User: The target is the growth inhibitor PemK from Pseudomonadota, possibly a single domain of it: MNRLQVVPLTSNTGRLYPSEVVVTVGNQSSKAMADQLTTVAKERLTGKVGQLSRAELKGVEHVVKIQLGLPL

The starting nanobody, numbered sequentially along the chain, is: QVQLQESGGGLVQPGGSLRLSCAASGFTVSTYYMRWYRQAPGEEREFVAFIISGEDYTNYADSVKGRFTISRDNGKNTLYLQMNSLKPEDTAVYFCVAVFTPNNESWGQGTQVTVSS

Model: All structures and binding outcomes here come from computed predictions of the interface, not from measurements.

User: With the starting design as the reference, what does R35S+Y57F do?

Model: It is predicted to diminish binding sharply, and the mutant has no reliable pose. In the reference, R35 in CDR1 hydrogen-bonds to the backbone of target L16, Y17, P18 and E20, a span serine is too short to cover. Y57 in CDR2 lies against target V21, A55 and E56 and bonds to the V22 backbone. Phenylalanine keeps the ring but lacks the hydroxyl. Either loss could be responsible.

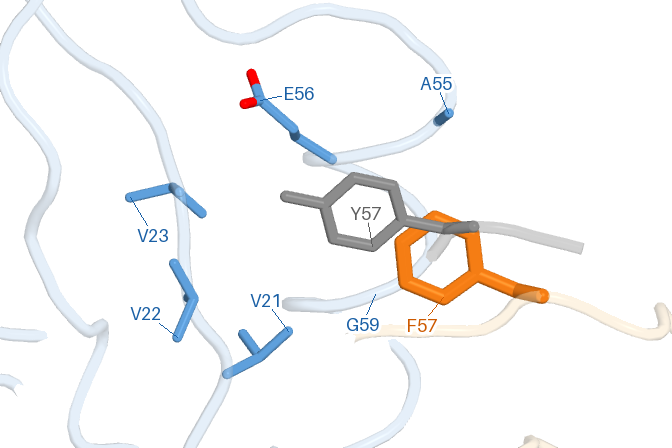
Y57F near target V21, V22, A55 and E56, with the old side chain gray, the new one orange and target residues blue. In every panel, a dashed line is a polar contact in that particular model; the discussion ignores those that don't recur across predictions.

User: What about Y32I+Y57R?

Model: Predicted affinity is much lower, with no dependable placement on the target. Y32 in CDR1 has no stable contact to lose, so suspicion falls on Y57R, which puts a flexible, charged chain where a ring covers a partly hydrophobic surface.

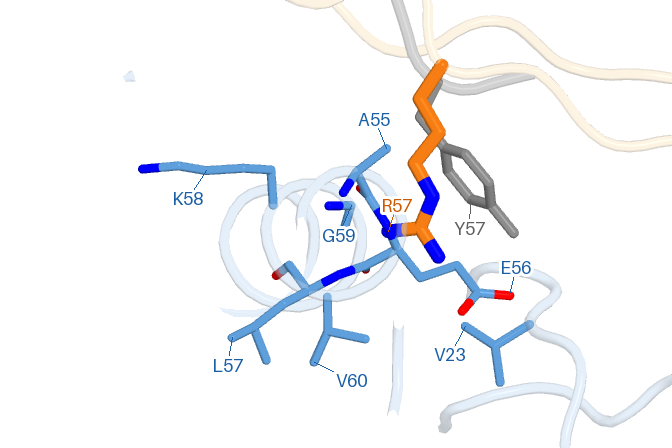
Y57R, overlaid on the reference pose, near target A55, E56 and K58.

User: How does Y32R+T101N fare?

Model: Predicted affinity is essentially unchanged, so the reference stays. R32 only grazes target L72, and N101 in CDR3 brushes target P18 and I66 as threonine does. Both positions seem peripheral, although framework F47 and D62 lose their respective contacts with target V22 and S29.

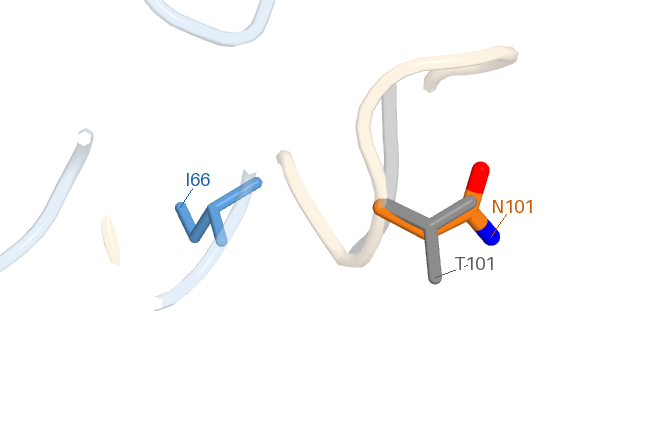
T101N beside target I66.

User: And I52A+S53A in CDR2?

Model: This pair is predicted to be severely damaging, and no trustworthy pose emerges. I52 normally fits against target V21, G59 and H62, while S53 only skims H62. Shrinking the isoleucine probably leaves a hydrophobic gap, though the two substitutions are not separated.

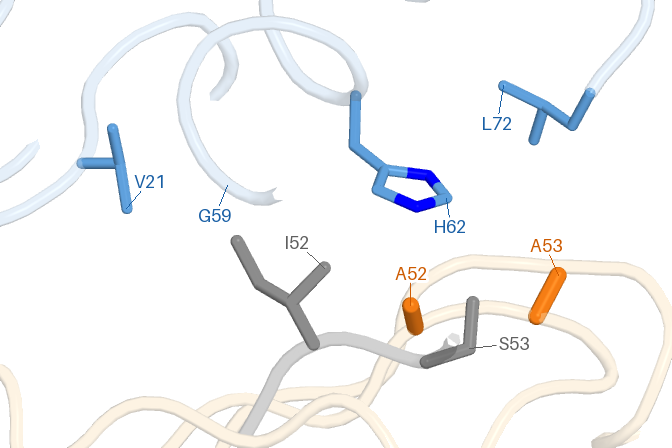
I52A+S53A near target V21, G59 and H62.

User: What happens with F50Y+S53L?

Model: It is expected to reduce affinity. Y50 in CDR2 keeps the phenylalanine's contacts with target L16, V21 and V22 and adds a hydrogen bond to the V22 backbone, while L53 reaches target K58. However, binder I52 and Y57 come off target V21, and F47 comes off V22. The added bulk may disturb more packing than it supplies.

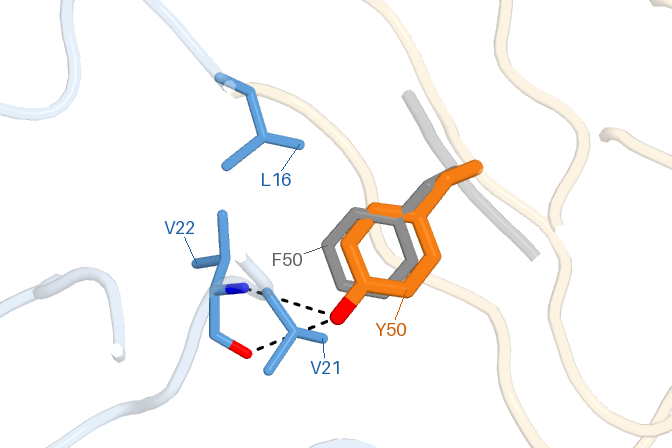
F50Y beside target L16, V21 and V22.

User: What is the prediction for Y33V+F100M?

Model: Predicted affinity falls steeply, and the complex cannot be modelled with confidence. Y33 in CDR1 rests on target helix residues V63 and I66 and hydrogen-bonds to the E20 backbone. Valine has neither the reach nor the hydroxyl to do both. F100 in CDR3 hardly meets target I66, making Y33V the likelier cause.

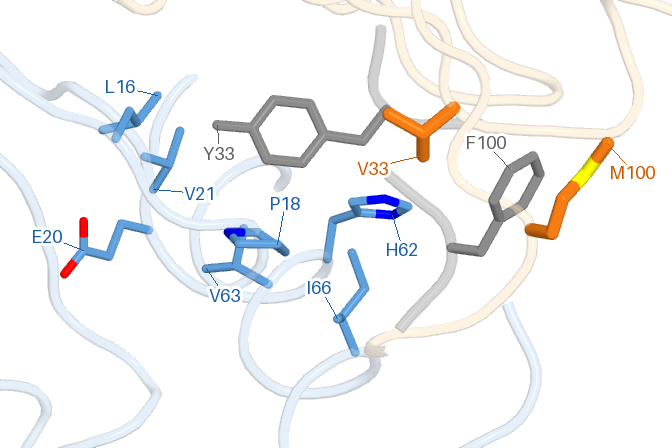
Y33V+F100M near target E20, V63 and I66.

User: How about Y32R+P102A?

Model: This mutant is predicted to boost binding and becomes the reference. R32 makes no lasting contact. In CDR3, P102 touches target I66 and Q67, whereas alanine keeps only Q67. Binder Y57 gains packing against target V22, and E105 loses it against P18. These shifts do not clearly explain the gain, though removing proline may let the loop settle differently.

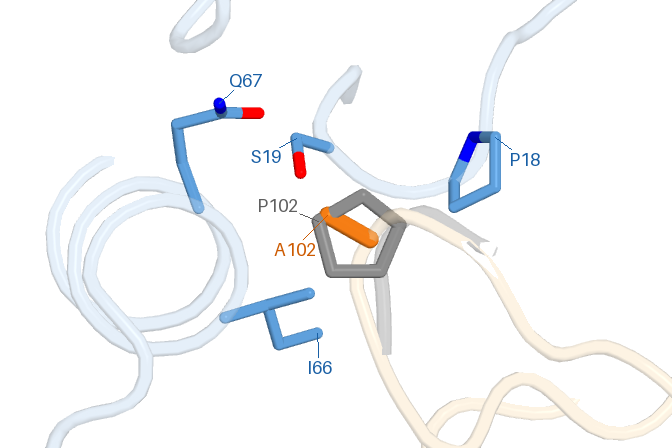
P102A near target I66 and Q67.

User: On that background, what does Y33P+T101D do?

Model: It is expected to reduce affinity greatly. P33 still touches target I66 but loses the tyrosine's contact with V63 and its bond to the E20 backbone. D101 stays at the fringe of target P18 and I66. Binder V99 picks up target I66, apparently too little to replace the ring.

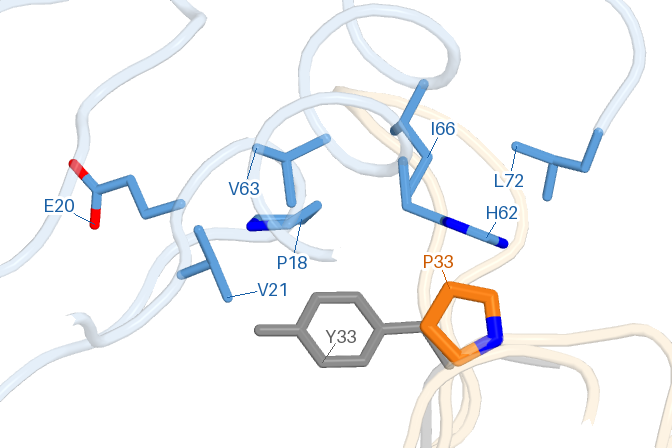
Y33P near target E20, V63 and I66.

User: And N59L+A102M?

Model: Predicted affinity is far lower. L59 in CDR2 still meets target V22, and M102 still meets target Q67. The visible losses are in the framework: F47 gives up a backbone hydrogen bond with target G14 and its packing on V22, and D62 loses its bond to target S29. One or both larger side chains may shift how the nanobody sits.

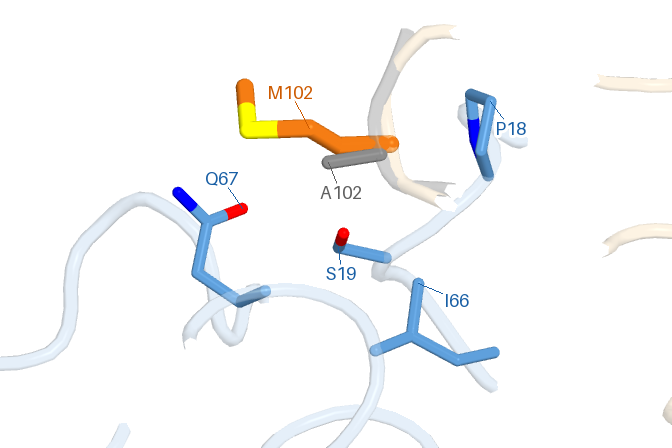
A102M near target I66 and Q67.

User: What about Y33P+A102S?

Model: The combination is predicted to be highly damaging. P33 again retains only target I66, while S102 keeps alanine's contact with target Q67. Binder R35, S53 and V99 gain contacts with target P18, H62 and I66, respectively, without rescuing it. Both mutants with P33 fare badly, which points to the missing tyrosine.

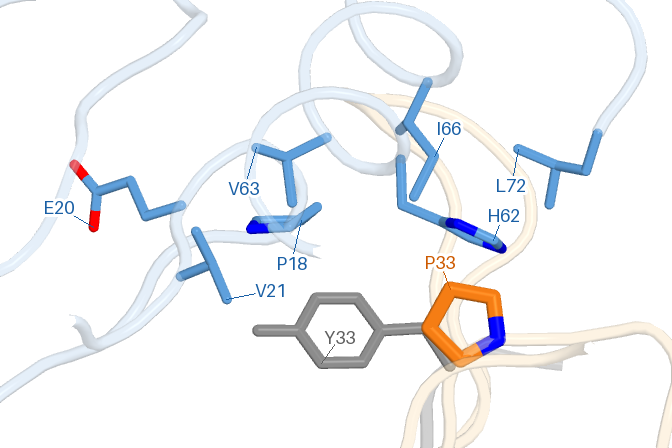
Y33P beside target P18, E20, V63 and I66.

User: How does F50M+A102S compare?

Model: It is expected to enhance affinity, and both substitutions join Y32R in the new reference. M50 releases target L16 but holds V21 and V22, S102 stays against target Q67, and binder Y33 now also reaches target H62. Flexible methionine may fit the two valines better than a rigid ring does, though serine could share the credit.

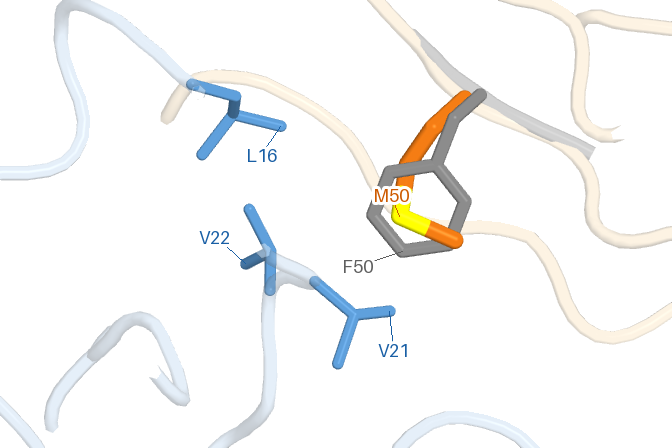
F50M beside target L16, V21 and V22.

User: What comes of M50F+V99I?

Model: It is predicted to diminish binding. F50 regains target L16, I99 in CDR3 adds target I66 to its P18 contact, and binder E55 forms a salt bridge with target R54. Against that, binder Y33 leaves target H62, and F47 and N59 lose their bonds to the backbone of target G14 and V22, respectively. The new contacts seem to come at the expense of the overall fit.

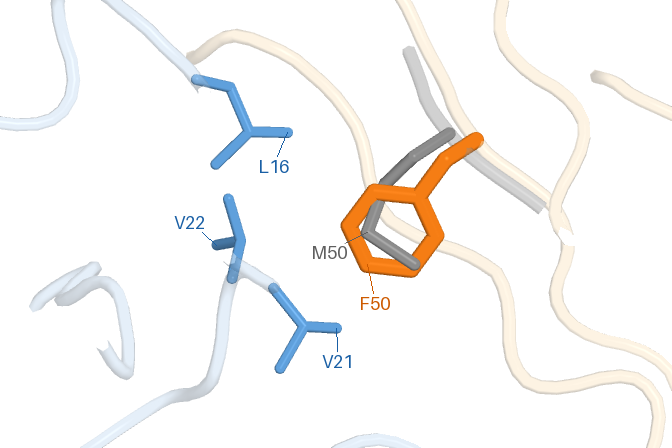
M50F near target L16, V21 and V22.

User: And T31N+M50F?

Model: Predicted affinity drops substantially. Position 31 in CDR1 has no consistent contact as either residue. F50 again touches target L16, and binder N59 again loses its bond to the target V22 backbone. That recurrence suggests methionine better accommodates this bond, but the contacts do not account for the size of the drop.

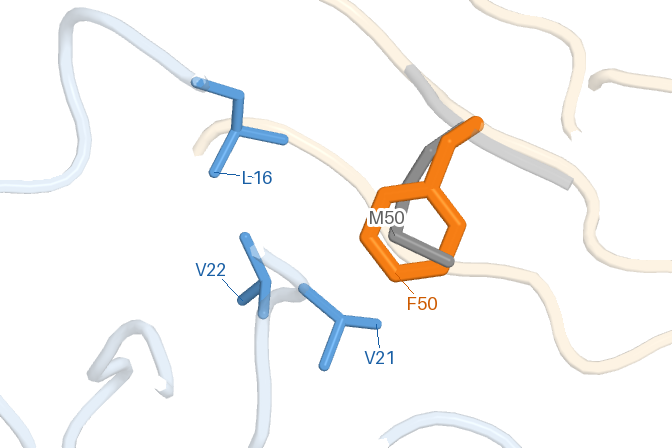
M50F against target L16, V21 and V22.

User: What does I52T+Y57D do?

Model: It is predicted to weaken binding drastically, leaving no credible pose. In the reference, I52 lies against target G59 and H62, and Y57 spans target V21, V22, A55 and E56. Both replacements offer less hydrophobic surface, and aspartate may also be repelled by target E56.

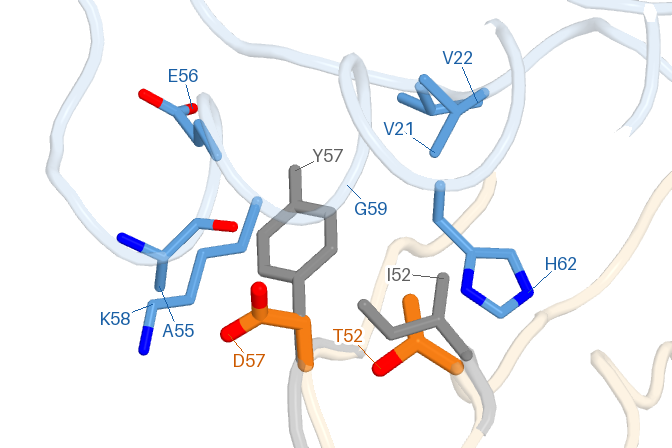
I52T+Y57D, overlaid on the reference pose, near target V21, E56, G59 and H62.

User: How does S102M+E105I fare in CDR3?

Model: Predicted affinity is much lower. M102 extends beyond target Q67 to P18, S19 and I66, and I105 presses on target P18, which glutamate only grazes. The added contacts do not explain the loss. Both mutants with M102 do poorly, hinting that bulk is unwelcome there, though neither isolates it.

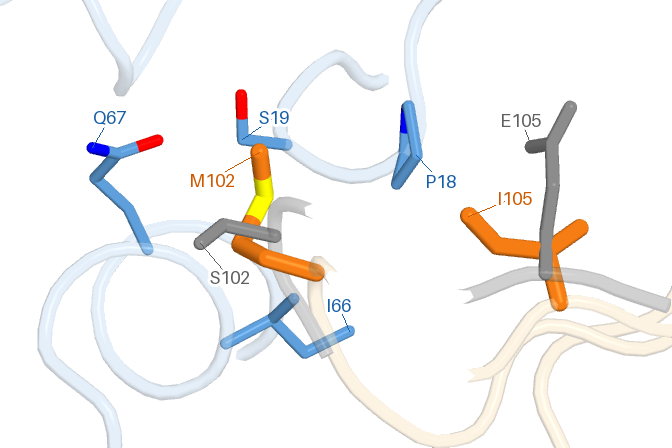
S102M+E105I near target P18, S19, I66 and Q67.

User: What about V99D+S102A?

Model: A large reduction in affinity is expected, and the pose becomes uncertain. V99 normally sits against target P18, and S102 against target Q67. Since an earlier reference accommodates A102, the likelier problem is aspartate, whose charge would be poorly satisfied against a proline ring.

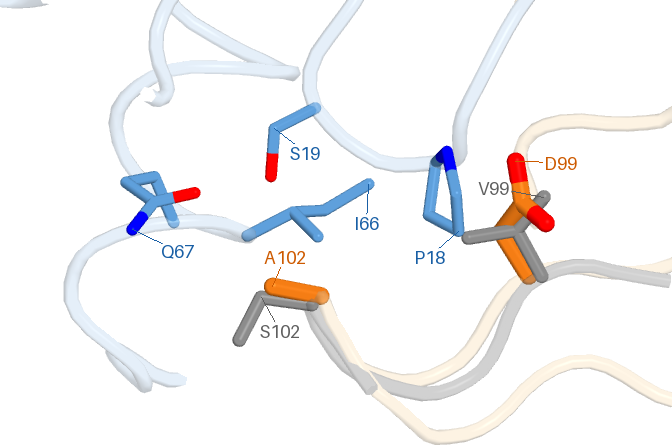
V99D+S102A near target P18 and Q67.

User: And R35D+N59S?

Model: This is predicted to be very damaging, with no convincing bound arrangement. Aspartate cannot donate the hydrogen bonds that R35 makes to the target backbone from L16 to P18 and at E20, and its charge would be unfavorable near carbonyl oxygens. Serine may also be too short to keep N59's bond and packing with target V22.

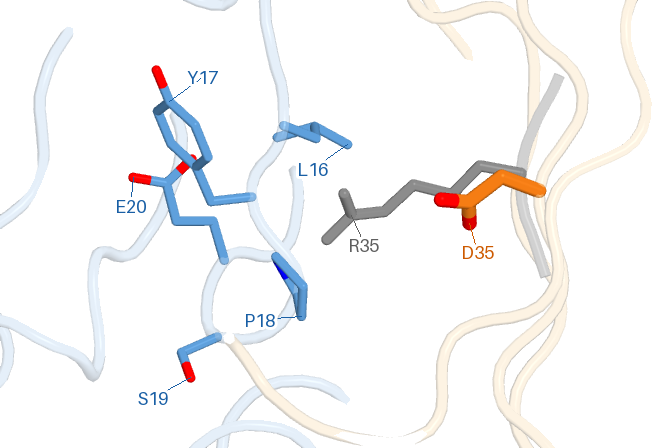
R35D beside target L16, Y17, P18 and E20.

User: What is the outcome of Y57I+S102N?

Model: It is predicted to diminish binding strongly. I57 touches target A55 and K58 but loses V21, E56 and the bond to the V22 backbone. N102 keeps target Q67, while binder Y33 slips off target H62 and I66. Hydrophobicity alone seems insufficient at position 57, although asparagine may contribute to the loss.

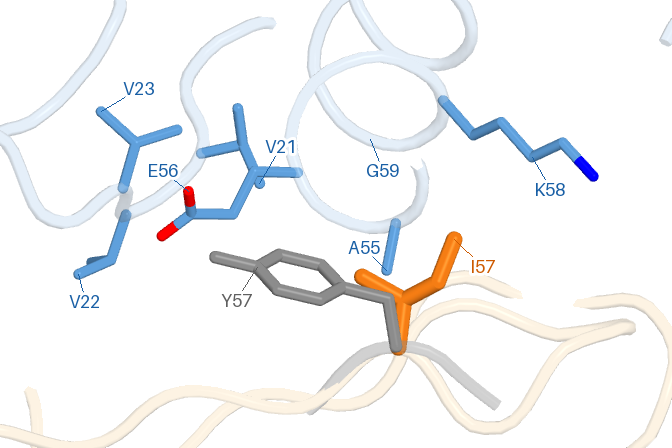
Y57I near target V21, V22, A55, E56 and K58.

User: Which design is best overall?

Model: The one carrying Y32R+F50M+P102S relative to the start. Its predicted affinity is much higher than the starting design's, and its interface is modelled with moderate confidence: QVQLQESGGGLVQPGGSLRLSCAASGFTVSTRYMRWYRQAPGEEREFVAMIISGEDYTNYADSVKGRFTISRDNGKNTLYLQMNSLKPEDTAVYFCVAVFTSNNESWGQGTQVTVSS

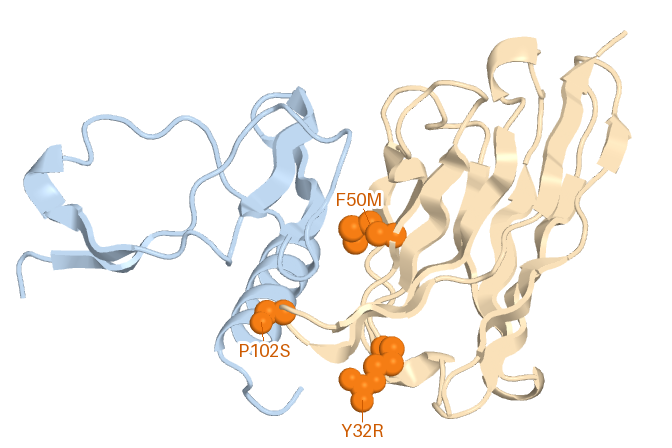
The final complex, with the target pale blue, the binder pale orange and side chains that differ from the start as orange spheres.

User: What does this target want from a binder?

Model: The predictions favor hydrogen bonds to the target's backbone between G14 and V22, combined with close packing on V21, V22 and the neighboring helix. Binder R35 supplies a long donor that reaches several backbone groups. Y33 and Y57 each combine a ring for packing with a hydroxyl for bonding, at target E20 and V22, respectively. Every mutant replacing one of these three has far lower predicted affinity, though always alongside another substitution.

Around them, the models favor medium-sized hydrophobic side chains: M50 on target V21 and V22, I52 on target G59 and H62, and V99 on target P18. A small polar N59 bonds to target V22, and a small serine or alanine at 102 suits target Q67. Framework Y37, F47, D62 and K65 add hydrogen bonds to target L16, G14 and S29.

The predictions argue against losing the arginine or either tyrosine, shrinking I52, placing aspartate against hydrophobic surfaces or backbone carbonyls, and adding bulk at 50 or 102. Extra contacts appear to help only when the existing network stays in place.